Biochemist: The site on this DUF2508 family protein from Eubacteriales is a largely helical surface where greasy and aromatic side chains lie among charged and polar ones. How does a binder cover the first kind without stranding the second away from water? Our starting point is a 71-residue minibinder with two helices.

The target sequence is MKNNGLFFTRNDCRQAAARENMKLKAEIHQTQHKMESLLNQFDQVTDPPLIDCCIYELNAVWLRYQFLLRRFKLLEQLDF

The starting binder is LHEQADEAAGEADGHLARIDELGEIPRSGSADPEDVFRAIKRTLRSLRAAVSTIFALEGMIFAENDRAQNA

Structure prediction before any mutation:
Amino acid sequence: MKNNGLFFTRNDCRQAAARENMKLKAEIHQTQHKMESLLNQFDQVTDPPLIDCCIYELNAVWLRYQFLLRRFKLLEQLDF
Amino acid sequence: LHEQADEAAGEADGHLARIDELGEIPRSGSADPEDVFRAIKRTLRSLRAAVSTIFALEGMIFAENDRAQNA
């Protein structure tokens, strides 16, 4: 029987959710900083090929940010 | 707060879609490139405003979440 370090109680599930919440907040903050950096770069770009690159990257980062926020909102509802 | 953040995200989605549309115009060759670049930069400023609103609301949401975690 392997319940000494592998069995989760109700408190262990809450603590795991809290750790996931903290990791998710950190990933969200990192993505926010990347978004801000991209917006600053985009504001300075005048070269058409670089504009295309910025648009693609901005779309990717925005999608990731929205995805992380959705997971955060879902985790917030499930645990509380 | 989440509702306000969702509304700002919708505005940001709209601005980003507009930037996507504008980014394709120079390839078609149907408009003055200078006008297209100005439109892109104006739309970028609108996107930036929406994003700033989202990040400010996110700070308040995380502060509320931190209090709930410590309660």

Structural biologist: All structures and binding effects here are computed estimates, which experiments would have to confirm. Each mutant is built on the incumbent, the best design so far, and compared with it. Changes are always in the binder, and the residues they contact belong to the target.

Biochemist: Ala12, in the first helix, rests against the target's Trp62. Should Ala12→Val bind worse than the starting design?

Structural biologist: No, it is predicted to bind about the same. Valine meets the same ring, and its extra carbons seem to add little.

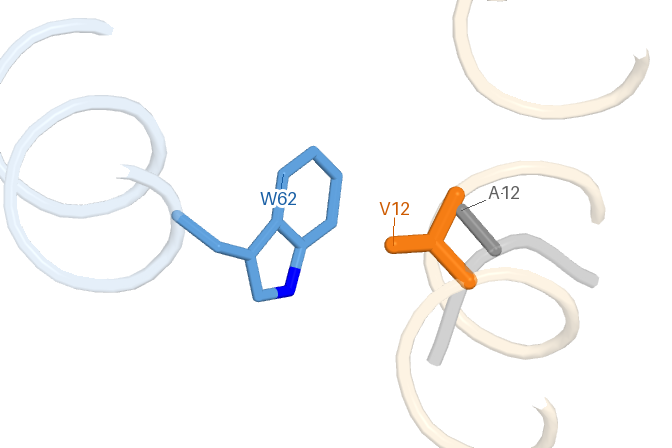
Ala12→Val beside Trp62, with the old side chain gray, the new one orange and target residues blue. Here and below, any dashes link polar atoms that lie close in one sampled model; only those that persist from model to model count as bonds in the text.

Biochemist: Pro26, also in the first helix, has no lasting contact with the target. What is the expected effect of Pro26→Arg?

Structural biologist: It is expected to enhance binding, and this mutant becomes the incumbent. Arginine lies against Pro48 and Ile51 and forms a salt bridge with Asp52. Those contacts may help, or the helix may simply benefit from losing proline's rigid ring.

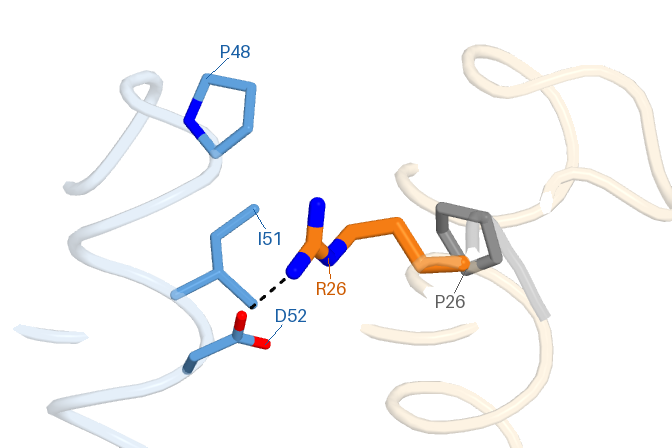
Pro26→Arg with the target's Pro48, Ile51 and Asp52.

Biochemist: In the second helix, Ile40 touches Phe42, Glu58 hydrogen-bonds to Gln32 and Tyr65, and Gln69 grazes Asn21 and Asp79. True or false: Ile40→Trp + Glu58→Gln + Gln69→Phe weakens binding.

Structural biologist: False; predicted binding barely shifts. Tryptophan meets Ile51 instead, glutamine trades the hydrogen bonds for contact with Leu69, and phenylalanine reaches Ala18 and Asn21. Gains and losses could be cancelling.

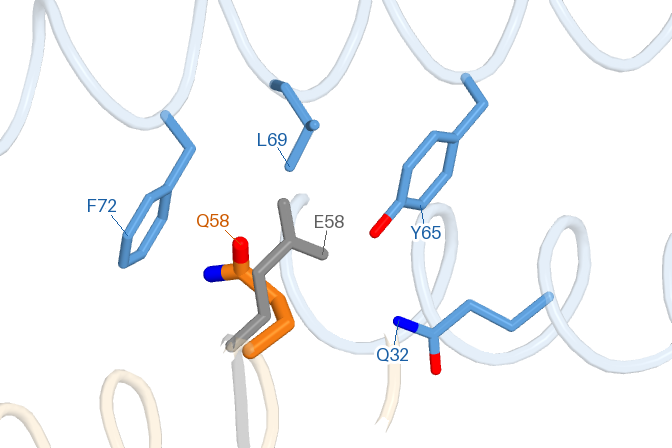
Glu58→Gln with the target's Gln32, Tyr65, Leu69 and Phe72.

Biochemist: Is Gln69→Asn, shortening that side chain at the fringe of Asn21 and Asp79, predicted to improve on the incumbent?

Structural biologist: No, the two are roughly equal. Asparagine finds no regular partner, which suggests that the original glancing contacts matter little.

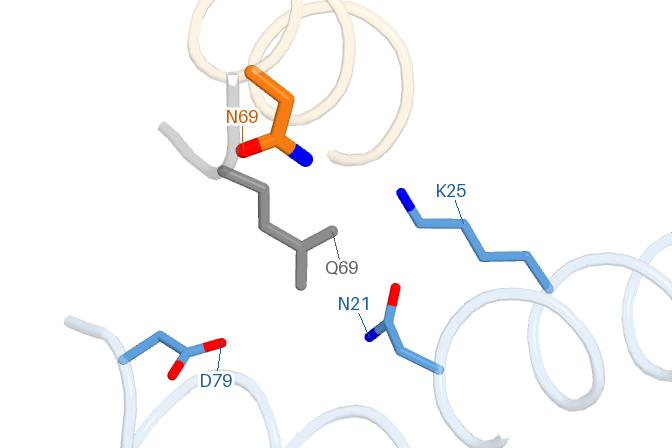
Gln69→Asn with the target's Asn21, Lys25 and Asp79.

Biochemist: Leu47, in the second helix, sits against the target's Leu39 and Leu58. Should Leu47→Ala bind worse?

Structural biologist: Yes, it is predicted to be worse than the incumbent. Alanine keeps neither contact, so its lone methyl group probably leaves a gap in the hydrophobic packing.

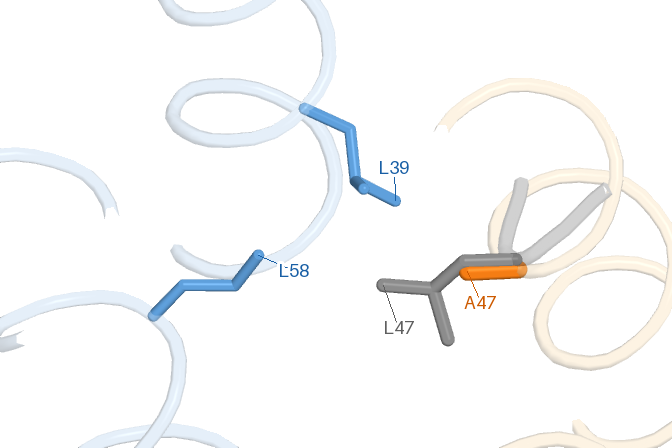
Leu47→Ala with the target's Leu39 and Leu58.

Biochemist: The binder's Arg26 touches Pro48 and Ile51 and pairs with Asp52. What should Arg26→Gln do?

Structural biologist: It is expected to have essentially no effect, and arginine stays. Glutamine loses the salt bridge and only brushes Pro48 and Ile51. I infer that the earlier gain owes more to replacing proline than to pairing charges.

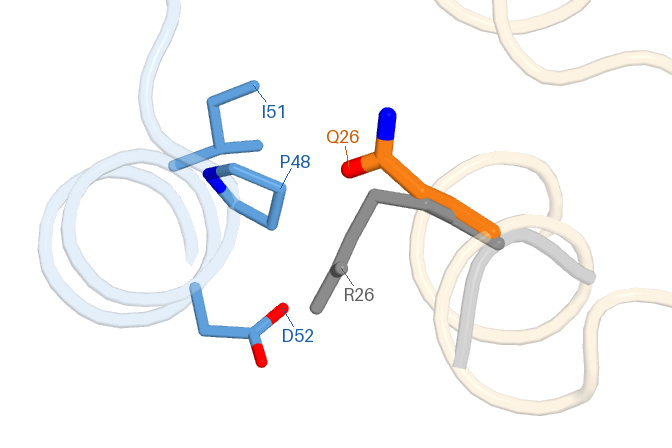
Arg26→Gln with the target's Pro48, Ile51 and Asp52.

Biochemist: Alongside those Arg26 contacts, the binder's Asp20 hydrogen-bonds to Asn59, and its Leu44, on the second helix, covers Leu39, Phe42 and Asp43. True or false: Asp20→Gly + Arg26→Ile + Leu44→Tyr makes a weaker binder.

Structural biologist: True, it is modelled as weaker. Tyrosine keeps leucine's partners and adds a hydrogen bond to the Leu39 backbone, but glycine loses Asn59 and isoleucine merely skims Pro48. Lost polar contacts or a glycine-loosened helix could be responsible, though no single change can be blamed.

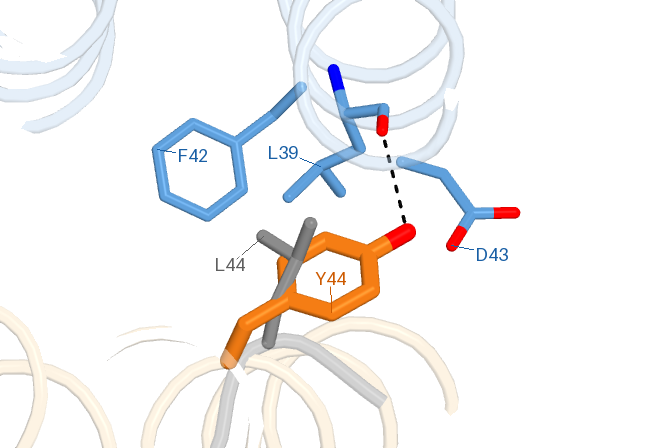
Leu44→Tyr with the target's Leu39, Phe42 and Asp43.

Biochemist: Phe55, in the second helix, nestles among Gln32, Met35, Glu36 and Tyr65. Is Phe55→Tyr a predicted improvement?

Structural biologist: No, it comes out about level. Tyrosine retains only Gln32, while the binder's Val51 picks up Met35, perhaps compensating in part.

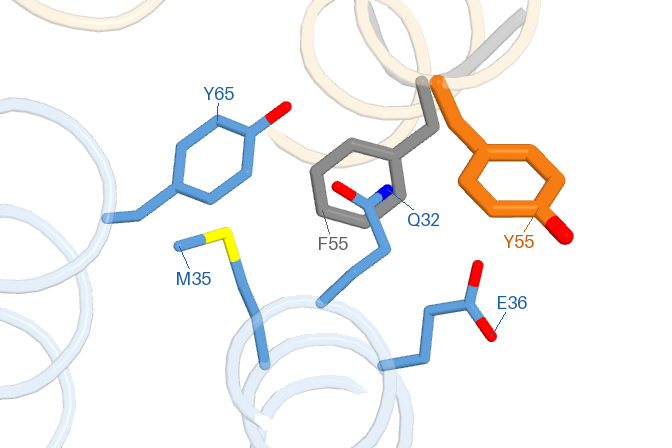
Phe55→Tyr with the target's Gln32, Met35, Glu36 and Tyr65.

Biochemist: Ala12 still touches the target's Trp62. With Arg26 in the binder, should Ala12→Val bind worse?

Structural biologist: No, the prediction is again about the same. Valine keeps Trp62, and the binder gains a contact with Met35 but loses others, including one with Asn59. The extra bulk appears tolerated without being useful.

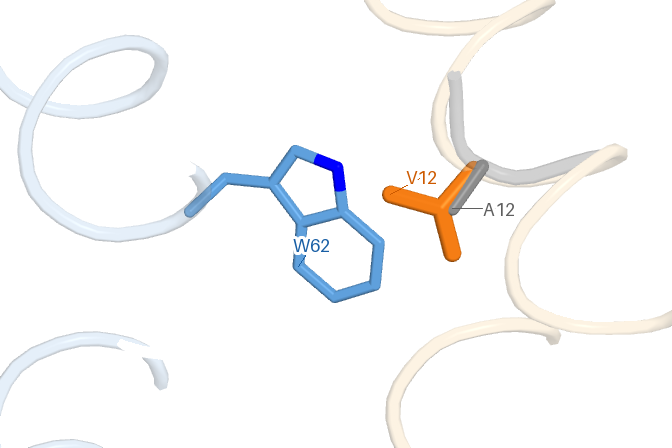
Ala12→Val with the target's Trp62.

Biochemist: The binder's Glu58 hydrogen-bonds to Gln32 and Tyr65. What is the expected effect of Glu58→Val?

Structural biologist: It is expected to enhance binding greatly, giving a new incumbent. Valine gives up both bonds and settles against Leu69, while the binder's Val51 gains Met35. Burying a carboxylate here probably costs more than its hydrogen bonds repay. The earlier mutant containing Gln58 also reaches Leu69 without a gain, so a compact nonpolar group may be what counts, although its other changes cloud the comparison.

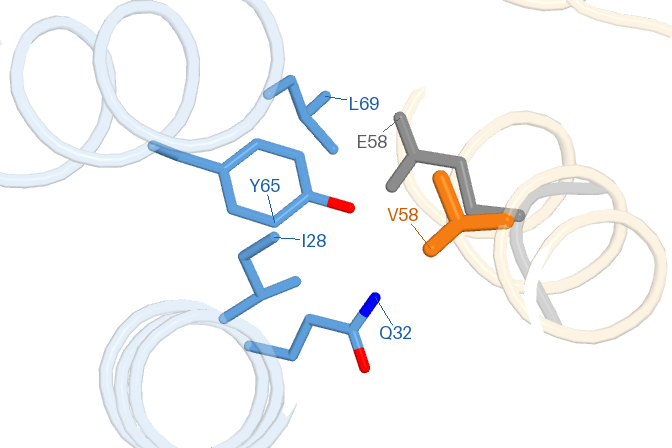
Glu58→Val with the target's Ile28, Gln32, Tyr65 and Leu69.

Biochemist: On the first helix, Ile19 contacts Phe42 and Ile55. On the second, Leu44 now touches Phe42 and Asp43, and Ile54 meets Trp62 and Tyr65. True or false: Ile19→Leu + Leu44→Gly + Ile54→Asn weakens binding.

Structural biologist: False, it is predicted to bind more strongly, and all three changes enter the incumbent. Leucine keeps both partners, glycine hardly reaches Phe42, and asparagine stays against both rings while hydrogen-bonding to Tyr65. The binder's Lys41 also shifts its backbone bonding to Phe42 and Val45. Those polar contacts may help, but the credit cannot be divided among the changes.

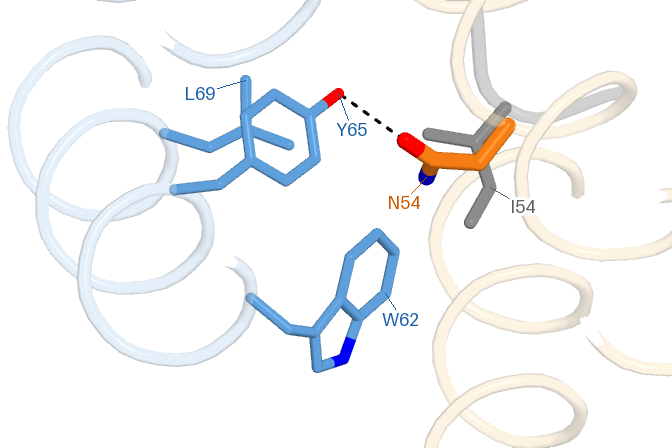
Ile54→Asn with the target's Trp62, Tyr65 and Leu69.

Biochemist: Along the first helix, Asp6 pairs with Lys73, Ala9 touches Trp62, and Arg26 meets Pro48 and Asp52. Is Asp6→Asn + Ala9→Leu + Arg26→Lys predicted to be an improvement?

Structural biologist: No, it is roughly equal. Asparagine loses the Lys73 salt bridge, leucine adds Gln66, and lysine keeps the Asp52 bridge while bonding to the Pro48 backbone. These may offset one another.

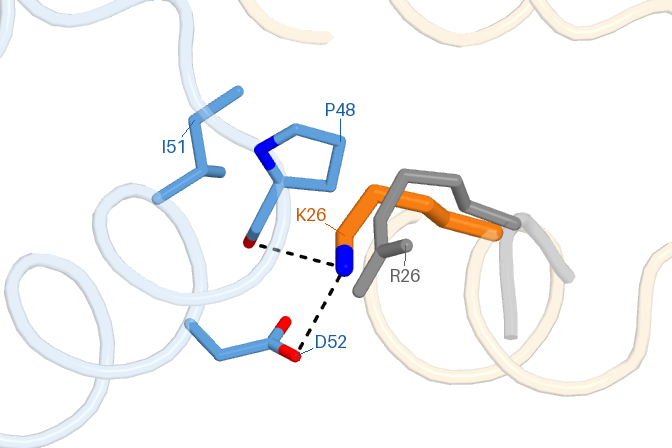
Arg26→Lys with the target's Pro48, Ile51 and Asp52.

Biochemist: The binder's Leu19 lies against Phe42 and Ile55. Should Leu19→Lys bind worse than the incumbent?

Structural biologist: Yes, far worse in the prediction. Lysine still touches Phe42 but loses Ile55. It likely brings a charge into a greasy patch, where shedding water is costly.

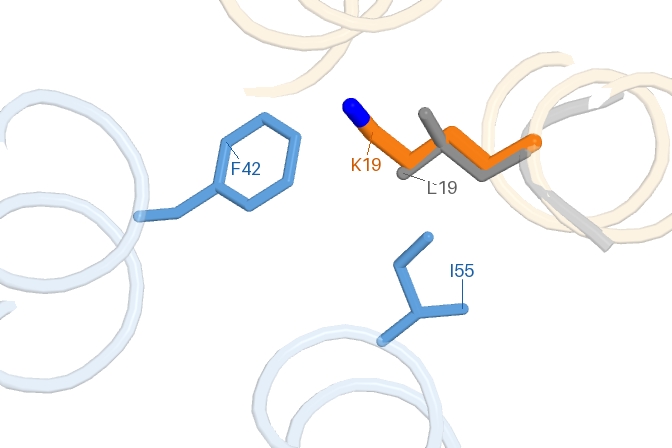
Leu19→Lys with the target's Phe42 and Ile55.

Biochemist: Phe55 still contacts the target's Gln32, Met35, Glu36 and Tyr65. What should Phe55→Tyr do in this incumbent?

Structural biologist: No real effect is expected. This time tyrosine keeps all those partners, so the ring seems to do the work, with nothing gained from the hydroxyl.

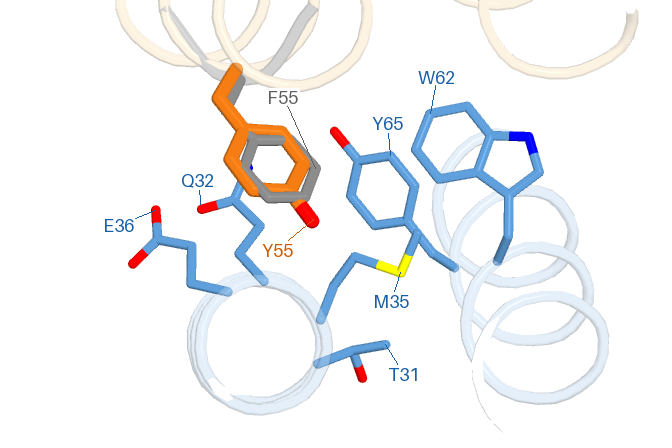
Phe55→Tyr with the target's Thr31, Gln32, Met35, Glu36, Trp62 and Tyr65.

Biochemist: Lys41, in the second helix, hydrogen-bonds to the target backbone at Phe42 and Val45. True or false: Lys41→Arg makes a weaker binder.

Structural biologist: False; computed binding hardly moves. Arginine keeps those bonds and also engages Asp43, including its backbone. Either long, positive donor apparently serves these carbonyls.

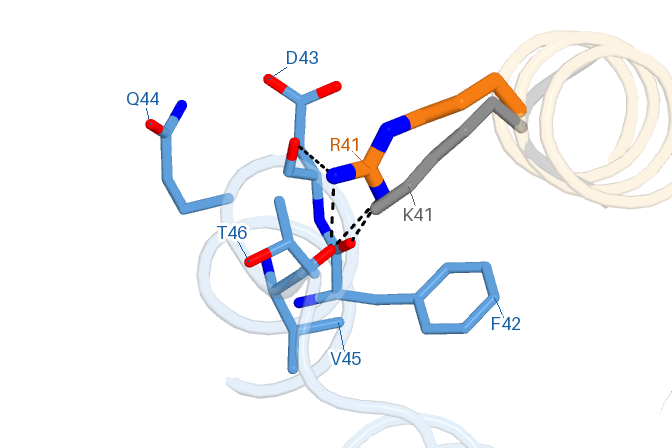
Lys41→Arg with target residues Phe42 through Thr46.

Biochemist: The binder's Arg26 meets Pro48 and Asp52, its Val58 touches Leu69, and its Asp66, late in the second helix, pairs with Lys25. Is Arg26→Ile + Val58→Leu + Asp66→Gln a predicted improvement?

Structural biologist: No, it is a step backward. Leucine reaches Tyr65 as well as Leu69, but both salt bridges go, and the binder's Asn65 leaves Lys25 and Phe72 for Glu76. Losing Lys25 or crowding position 58 might explain it. Ile26 appears in another weaker mutant too, but never alone, so the cause stays open.

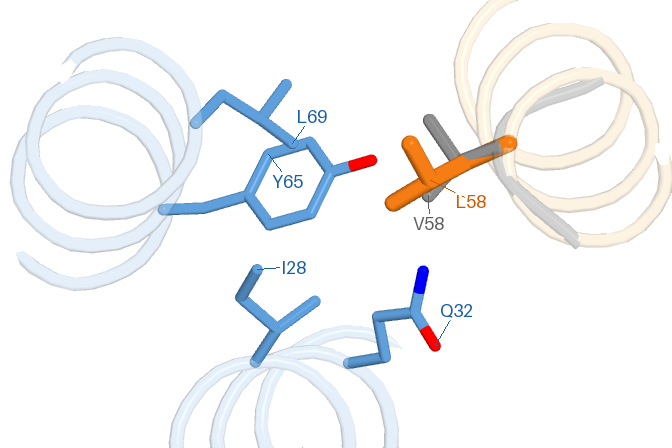
Val58→Leu with the target's Ile28, Gln32, Tyr65 and Leu69.

Biochemist: Phe62, in the second helix, lies among the target's Lys25, Ile28, His29 and Phe72. Should Phe62→Trp bind worse?

Structural biologist: No, it is modelled as about the same. Tryptophan keeps the same neighbors, although the binder's Ile61 loses Phe72. There seems to be room for a larger ring but no reward.

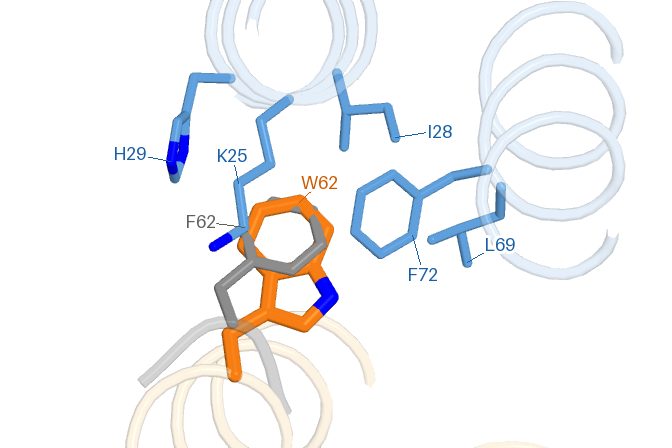
Phe62→Trp with the target's Lys25, Ile28, His29, Leu69 and Phe72.

Biochemist: With Arg26 still on Pro48 and paired with Asp52, what is the expected effect of Arg26→Gln now?

Structural biologist: Again, essentially none is expected. Glutamine touches Pro48 without the salt bridge. That bridge may be dispensable because the binder's Arg27 also pairs with Asp52.

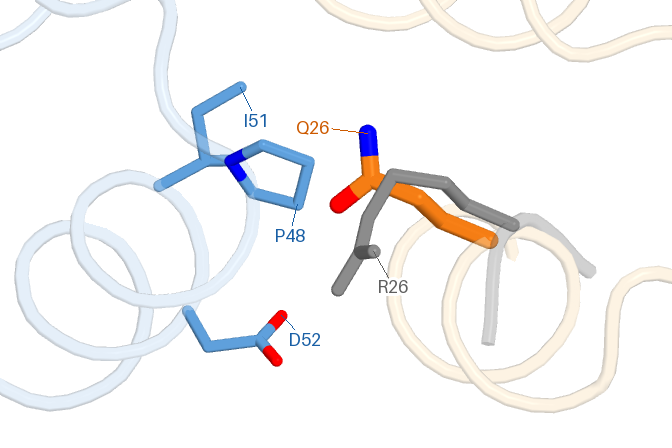
Arg26→Gln with the target's Pro48, Ile51 and Asp52.

Biochemist: Ala9 rests on the target's Trp62. True or false: Ala9→Leu alone weakens binding.

Structural biologist: False; predicted binding is little changed. Leucine extends to Tyr65 and Leu69 while the binder's Asn54 loses Trp62, so the packing may just be redistributed.

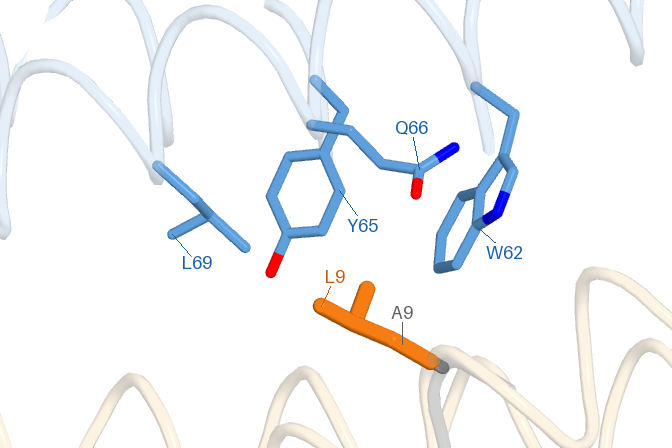
Ala9→Leu with the target's Trp62, Tyr65, Gln66 and Leu69.

Biochemist: Which design ranks best overall?

Structural biologist: The one carrying Ile19→Leu + Pro26→Arg + Leu44→Gly + Ile54→Asn + Glu58→Val. It is predicted to bind far better than the start, and its interface is modelled with confidence.

Its sequence is LHEQADEAAGEADGHLARLDELGEIRRSGSADPEDVFRAIKRTGRSLRAAVSTNFALVGMIFAENDRAQNA

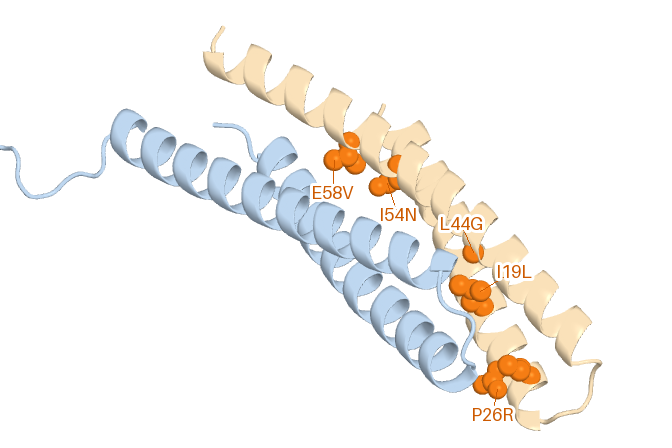
The whole final complex, with the target pale blue, the binder pale orange and side chains that differ from the start as orange spheres.

Biochemist: So what does this target want from a binder?

Structural biologist: The predictions chiefly favor aliphatic side chains at three binder positions: leucine or isoleucine at 19 against Phe42 and Ile55, leucine at 47 against Leu39, and valine at 58 against Leu69. Aromatic rings at binder positions 55 and 62 cover further surface, with phenylalanine doing as well as the alternatives tried. Alanine suffices at 9 and 12, facing the target's Trp62.

Around that core, the favored design has Asn54 bonding to the target's Tyr65, a positive donor at 41 for the target backbone, and Asp20 and Asp66 facing the target's Asn59 and Lys25, though the separate worth of these contacts is untested. Position 26 does about as well with glutamine as with arginine.

The predictions argue against lysine at 19, glutamate at 58, proline at 26 and trimming 47 to alanine. On the whole, they favor covering the target's hydrophobic patches and keeping charge out of them over adding contacts at the rim.